Side-chain substitutions in a nanobody designed against hemerythrin

Hemerythrin is an iron-containing oxygen carrier of marine invertebrates. The site considered here is a helical surface that combines aromatic and charged side chains.

Target sequence: MGKHAIPEPYKWNDSFQVFYDSIDKQHQGLFDGVFAVEKAPGDGGKLAALVKIVGDHFSAEEAMMTAKNYPAFSDHKAKHDEFLGTIKGLSAPVDGKTVDFAKDWLVNHIKEIDFGYKGKL

Starting nanobody: QVQLVESGGGLVQAGGSLRLSCAASRRTSDRYTMAWFRQAPGKEREFVAKILLIGGTTTYGDSVKGRFTISRDKGKNTVYLQMDSLKPEDTAVYYCAAGDYFRAGPRPDGWDYWGQGTQVTVSS

The two are predicted to dock like this:
Amino acid sequence: MGKHAIPEPYKWNDSFQVFYDSIDKQHQGLFDGVFAVEKAPGDGGKLAALVKIVGDHFSAEEAMMTAKNYPAFSDHKAKHDEFLGTIKGLSAPVDGKTVDFAKDWLVNHIKEIDFGYKGKL
Amino acid sequence: QVQLVESGGGLVQAGGSLRLSCAASRRTSDRYTMAWFRQAPGKEREFVAKILLIGGTTTYGDSVKGRFTISRDKGKNTVYLQMDSLKPEDTAVYYCAAGDYFRAGPRPDGWDYWGQGTQVTVSS
């Protein structure tokens, strides 16, 4: 039910840029990770890899926000914590509804929430 | 269009327990979060608990953490609030809410659907 179209194939493109090189690279990795789970939903290794890269990315992004005293940090972190908690609770095989949720979450989180920090970190 | 109907409210002595139910008239999207809020007379509507329907992740307000439990019945469009160790301060109208996971948070303005509420009164 997100506001933004889900790319097909599911891959990062320039419309997702936040213009911080490390974050844009990490976002590319998140798209790849979600796509890998979509293609092999029974592969627990791919799910575990996704959980790790999401956690690492959230930590890095949050550190940038706290370093600048970003005003919306607490609301932003709450969204990170909820998503990370959700994917940590998953087991392979990951069902299609859950894959669709993760795809939608990432697209809309970047464009609706992450875009808020453009030029401010 | 989804209608939410709360039930299970009533009068209970302090220290007691009560279980609220919220039935949805239609299956909500799996991308929805469902929540309980409460409003005491003269106060703002306060977040109590929410459950993300994908994965079942729960979040609680600080004043109820450890005493209240939100849960769902996957076979029915129903969420529950188990309220234990009730205090007079828990006296309020309890509202069920549903909203898109992305906008739905501890503030009331992100929620798409609301029930009419059920009264809980905790006597000392």

Numbering is sequential along each chain. On the target, the site includes the aromatic Phe101 and Trp105, the acidic Asp75, Glu82 and Asp104, and the basic Lys79 and Lys97. All structures and changes in binding below come from calculation, not experiment. Each step modifies the best design so far and is compared with it.

1. With methionine in place of Phe102 in CDR3, predicted affinity is lower. Methionine keeps the backbone hydrogen bond to target Lys79 and the contacts with Asn108, His109 and Ile113, but no longer reaches Glu112. In this setting, the flexible chain may cover the patch less fully than the ring. The starting design is retained.

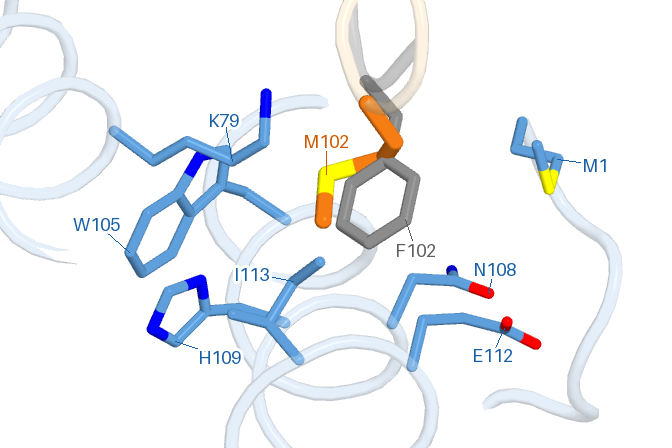
Methionine in place of Phe102 near target Asn108, His109, Glu112 and Ile113, with the old side chain gray, the new one orange and target residues blue. In every panel, a dashed line is a polar contact in that particular model; some don't hold up in repeat predictions, and the text doesn't count them.

2. Phenylalanine in place of Leu52 in CDR2, with valine in place of Tyr101 and lysine in place of Phe102 in CDR3, is strongly disfavored by the calculation. No reliable binding arrangement emerges. Leu52 had rested against target Glu82 and Thr86, while Tyr101 lay against target Phe101 and Trp105 and hydrogen bonded to Asp104 and the Trp105 backbone. Losing both CDR3 rings plausibly removes much of the buried surface, although the three effects cannot be separated.

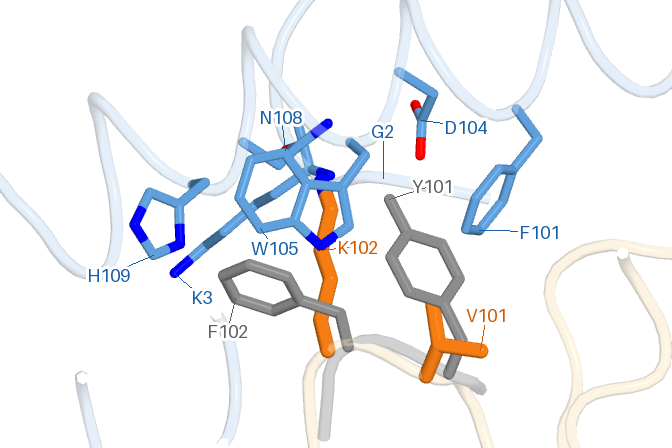
Lysine in place of Phe102 and valine in place of Tyr101, overlaid on the earlier pose near target Phe101, Asp104, Trp105 and His109.

3. A variant with leucine in place of Arg31 in CDR1, and threonine in place of Ile54 and glutamate in place of Gly55 in CDR2, is predicted to bind far more weakly. Its position on the target is uncertain. Leucine cannot form arginine's salt bridge to target Asp104, threonine offers target Phe101 less nonpolar surface, and glutamate adds bulk and charge beside target Thr86. Any of these could contribute.

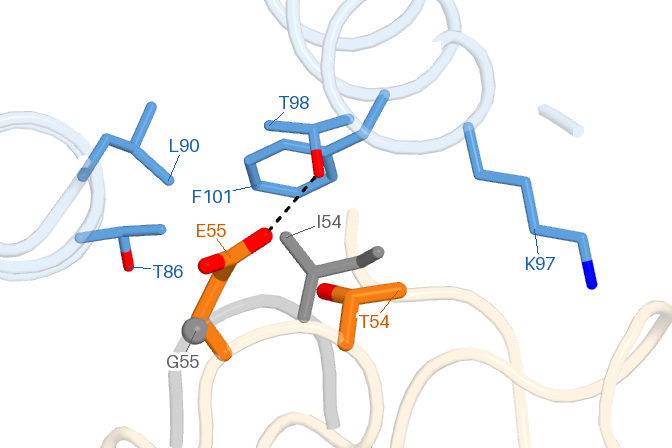
Glutamate in place of Gly55 and threonine in place of Ile54, near target Thr86, Lys97, Thr98 and Phe101.

4. With lysine in place of Thr57 in CDR2, predicted affinity is much lower. The threonine had hydrogen bonded to target Thr86, and the variant cannot be placed with confidence. A short polar side chain seems to suit this spot better than a long, charged one.

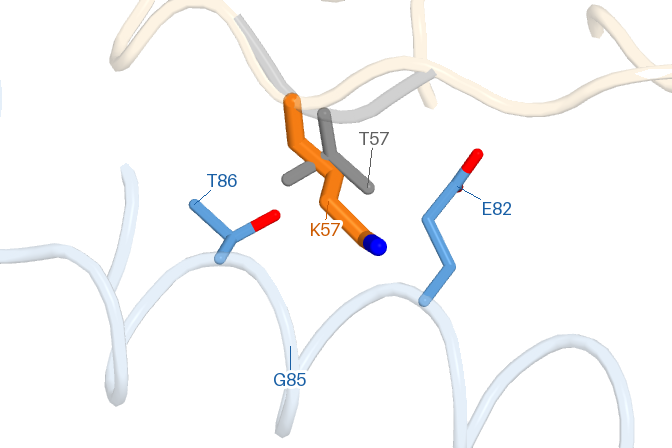
Lysine in place of Thr57, near target Glu82, Gly85 and Thr86.

5. Serine in place of Thr33 in CDR1 is favored by the calculation. Neither residue touches the target consistently, but binder Ile54 gains a contact with target Lys97. Removing a methyl group may let the neighboring loop settle differently. This variant becomes the best design so far.

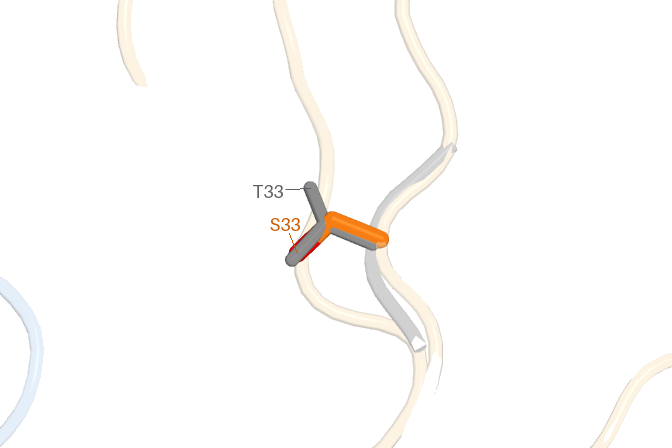
Serine in place of Thr33, with no target residue close enough to be drawn.

6. With tyrosine in place of Arg31, phenylalanine in place of Ile54 and methionine in place of Phe102, the nanobody is predicted to bind far more tightly. Tyr31 gives up the salt bridge to target Asp104 but still lies against it and Met1, and now meets target Phe101. Phe54 keeps the contacts with target Lys97, Thr98 and Phe101 and adds Thr86, which binder Leu52 releases. Met102 exchanges target Glu112 and Ile113 for Trp105, and the backbones of binder Tyr101, Met102 and Ala104 all gain hydrogen bonds to target Lys79.

Gathering rings around the target's Phe101 is a plausible source of the gain, but no single substitution can be credited. Methionine alone was disfavored in step 1, so it either depends on its surroundings or is outweighed here. All three are carried forward.

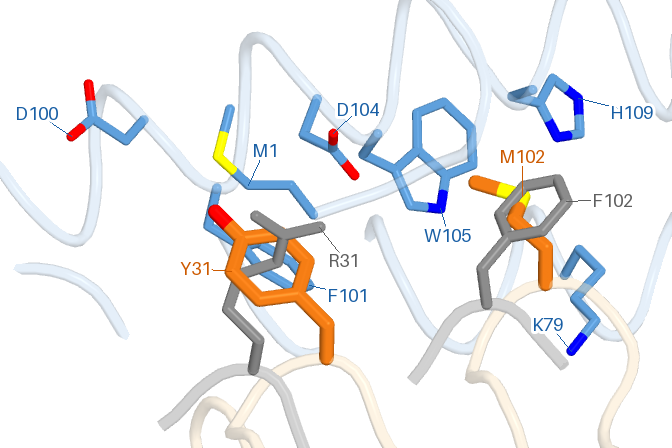
Methionine in place of Phe102 and tyrosine in place of Arg31, near target Lys79, Phe101, Asp104 and Trp105.

7. Serine in place of Gly105 in CDR3 leaves predicted affinity about the same. Neither residue makes a lasting contact with the target, so the small hydroxyl side chain apparently has little to add or disturb. Glycine is kept.

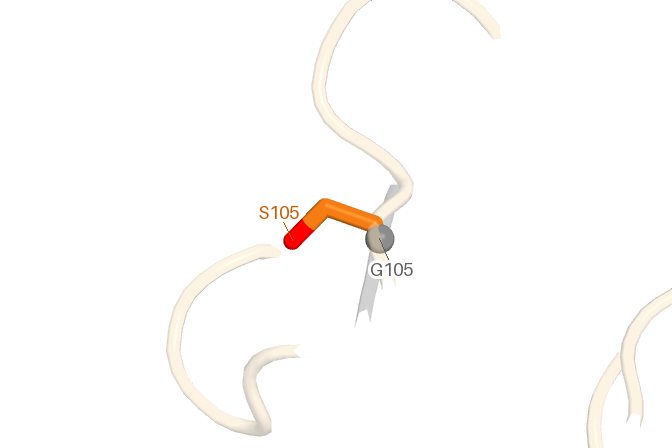
Serine in place of Gly105, with no target residue within drawing range.

8. The calculation strongly disfavors histidine in place of Ser33. Serine only grazed target Glu82, whereas histidine hydrogen bonds to it. However, the nanobody shifts, and although binder Tyr32, Leu52 and Tyr101 find new contacts, Tyr31 loses target Met1, Phe101 and Asp104. The ring probably needs more room than this position offers.

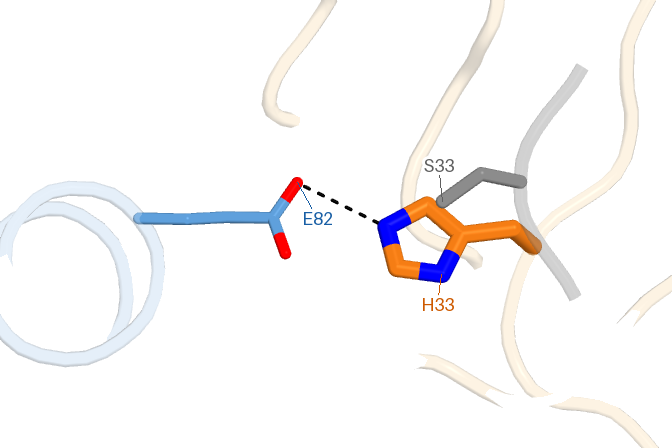
Histidine in place of Ser33, beside target Glu82.

9. With asparagine in place of Lys50 in CDR2, predicted binding is essentially unchanged. The salt bridge to target Glu82 becomes a hydrogen bond, and binder Met102 loses its backbone bond to target Lys79. A neutral polar partner thus appears adequate for Glu82, but it brings no advantage, and lysine stays.

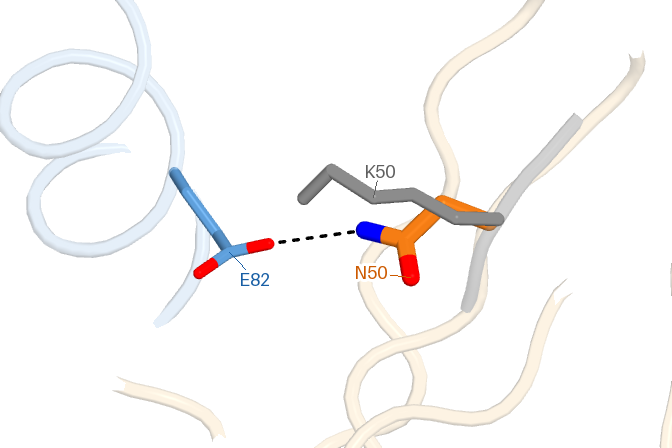
Asparagine in place of Lys50, beside target Glu82.

10. Glutamate in place of Asp30 and serine in place of Tyr31 in CDR1, with tyrosine in place of Arg107 in CDR3, give a much lower predicted affinity. Glu30 loses aspartate's marginal contact with target Lys97 and Phe101. Ser31 merely brushes target Met1, leaving Phe101 and Asp104, and binder Leu52 also parts from target Phe101. Tyr107 offers nothing to replace the salt bridge to target Asp75. Both the lost packing and the lost charge pair may matter.

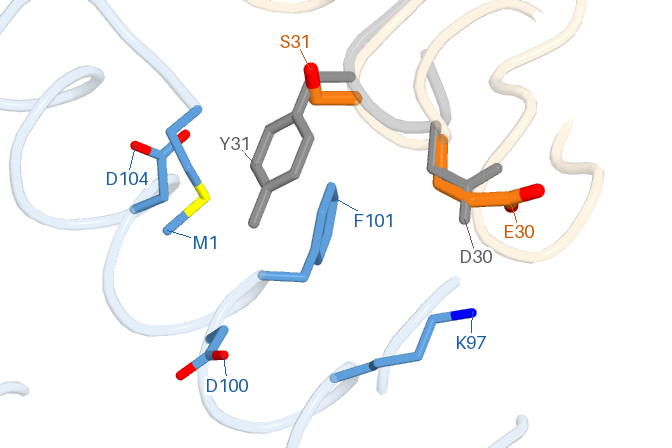
Serine in place of Tyr31 and glutamate in place of Asp30, near target Met1, Lys97, Phe101 and Asp104.

11. Isoleucine in place of Arg103 in CDR3 makes no appreciable difference to predicted affinity. Arginine only skims target Lys79, and isoleucine skims Lys79 and Glu112. Such light contact would explain why the charge matters little, and the substitution is not adopted.

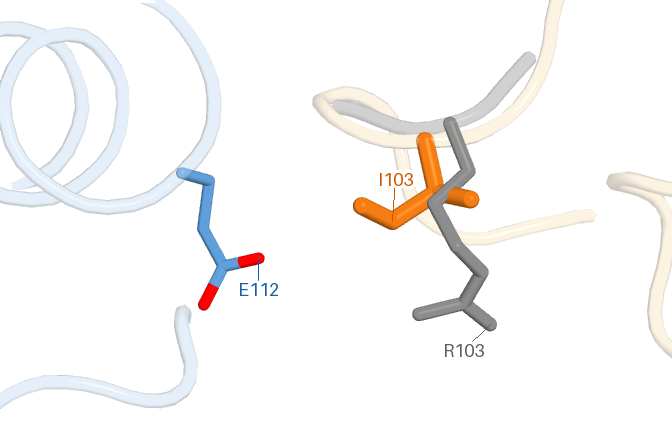
Isoleucine in place of Arg103, near target Glu112.

12. With alanine in place of Pro106 in CDR3, predicted affinity is higher. Neither residue engages the target steadily, so the contacts do not explain the gain. Freeing the backbone from proline's ring might help the loop fit. This variant is now the best design so far.

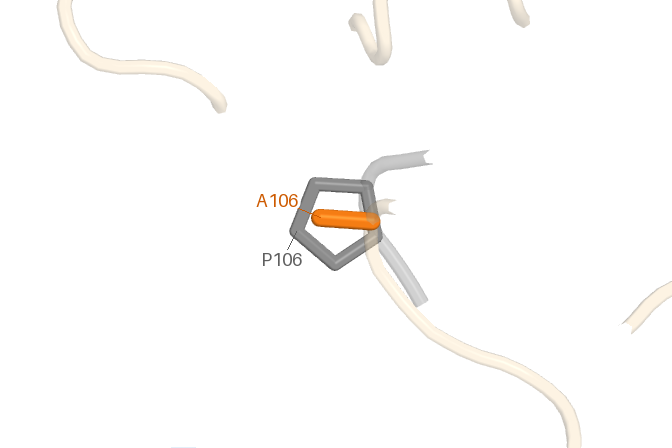
Alanine in place of Pro106, with no target residue near enough to be shown.

13. Combining tyrosine in place of Phe54, leucine in place of Tyr101 and lysine in place of Arg103 is strongly disfavored by the calculation. No dependable pose is found. Leucine lacks both the ring that met target Phe101 and Trp105 and the hydroxyl available to Asp104. It is a likely cause, though the hydroxyl added at the closely packed binder position 54 could also interfere.

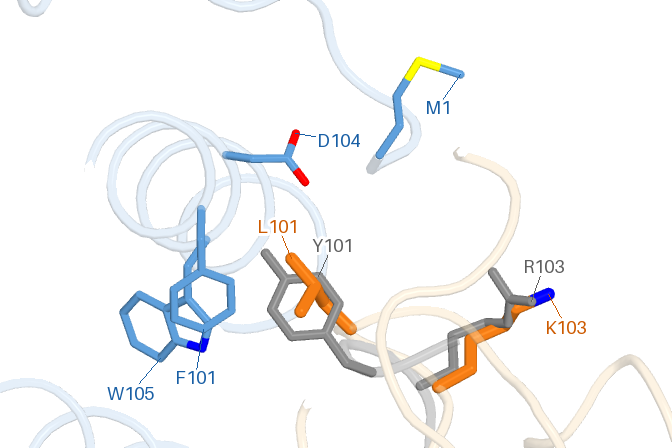
Leucine in place of Tyr101 and lysine in place of Arg103, near target Phe101, Asp104 and Trp105.

14. With asparagine in place of Tyr31, tyrosine in place of Met102 and proline in place of Ala106, the design is predicted to bind much more weakly. Asn31 trades target Phe101 and Asp104 for Met1. Tyr102 keeps target Asn108 and reaches Glu112, but leaves Trp105, His109 and Ile113. The backbone bonds from binder positions 101, 102 and 104 to target Lys79 disappear. New contacts, between Pro106 and target Ala78 and between Tyr101 and target Asp104, apparently do not compensate.

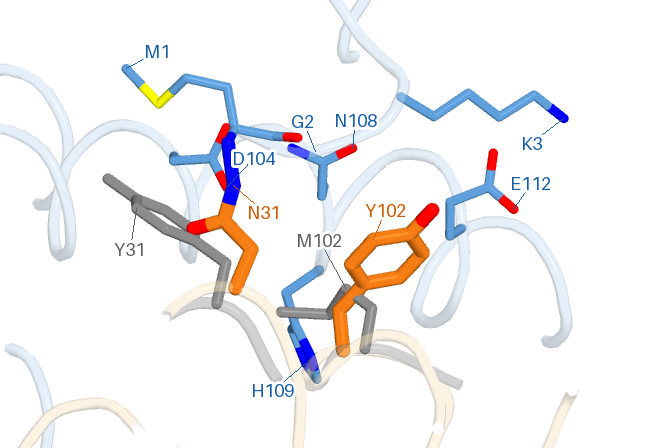
Tyrosine in place of Met102 and asparagine in place of Tyr31, near target Met1, Asp104, Asn108 and Glu112.

15. Phenylalanine in place of Leu52, arginine in place of Phe54 and threonine in place of Tyr101 lower predicted affinity sharply. The model yields no trustworthy complex. All three original residues touched target Phe101, so its nonpolar surroundings are probably disrupted from several sides. Arginine would also bring a positive charge near target Lys97.

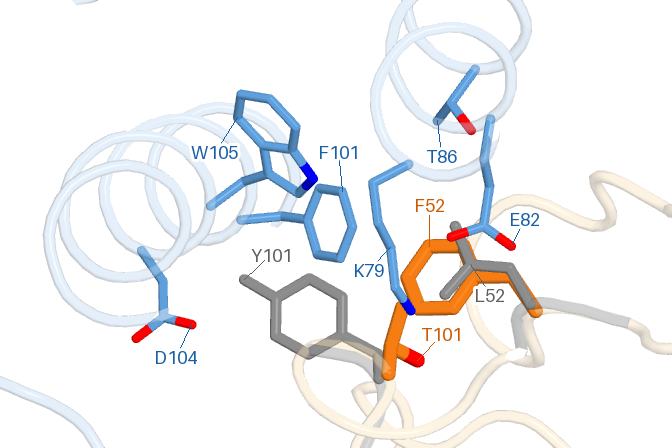
Threonine in place of Tyr101 and phenylalanine in place of Leu52, overlaid on the earlier pose near target Glu82, Phe101 and Trp105.

16. With histidine in place of Leu52 alone, predicted affinity is far lower. Histidine touches the same target residues, Glu82 and Phe101. Elsewhere, binder Asp30 gains a salt bridge to target Lys97 while Arg107 loses its own to Asp75. These contacts do not readily explain so large a drop, but a polar ring may be costly to bury where leucine fitted.

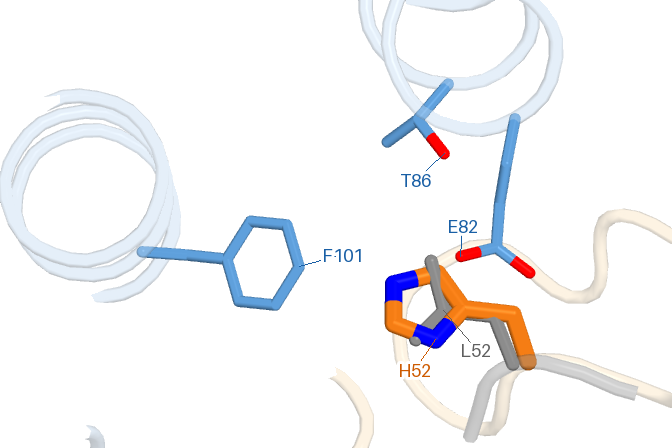
Histidine in place of Leu52, near target Glu82, Thr86 and Phe101.

17. Arginine in place of Ser33 is heavily disfavored by the calculation. It forms a salt bridge with target Glu82, but binder Lys50 loses that partner, and Tyr101 loses its backbone bond to target Lys79. As with histidine, a large residue here seems to gain one interaction by displacing others.

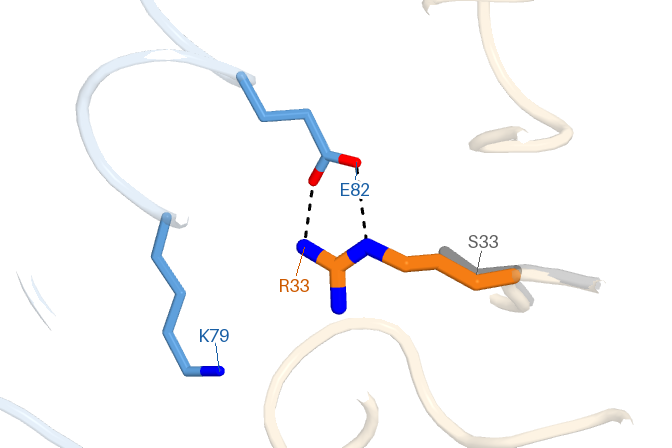
Arginine in place of Ser33, near target Lys79 and Glu82.

The best design overall is that of step 12, carrying Tyr31, Ser33, Phe54, Met102 and Ala106. Its modelled interface is confident, and it is predicted to bind far more tightly than the starting nanobody.

Final sequence: QVQLVESGGGLVQAGGSLRLSCAASRRTSDYYSMAWFRQAPGKEREFVAKILLFGGTTTYGDSVKGRFTISRDKGKNTVYLQMDSLKPEDTAVYYCAAGDYMRAGARPDGWDYWGQGTQVTVSS

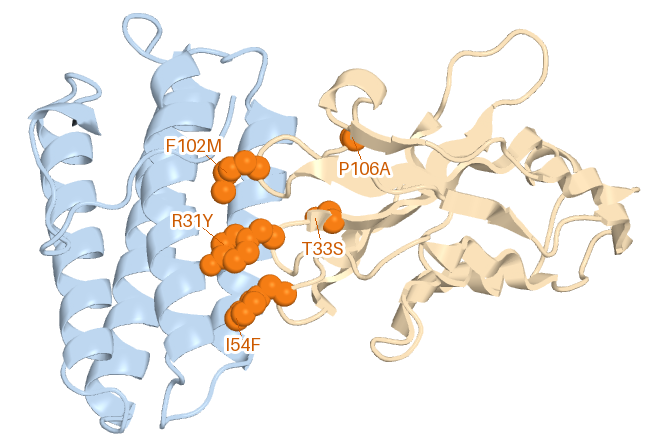
The final complex, with the target pale blue, the binder pale orange and side chains that differ from the start as orange spheres.

Against this target, the predictions favor a nonpolar cluster around its Phe101, formed by aromatic residues at binder positions 31, 54 and 101 and leucine at 52. Binder Tyr101 also engages target Asp104 and Trp105, and Met102 extends the interface toward His109 and Ile113. Support for these rings and the methionine comes only from combined substitutions. Around this core, the favored design has a CDR3 backbone that hydrogen bonds to target Lys79, threonine at 57 facing target Thr86, lysine or asparagine at 50 facing Glu82, and arginine at 107 paired with Asp75. Serine is preferred at binder position 33 and alanine at 106, while 103 and 105 tolerate the changes tried. The predictions argue against bulk at 33, histidine at 52, lysine at 57, and combinations that remove the ring at 31 or 101.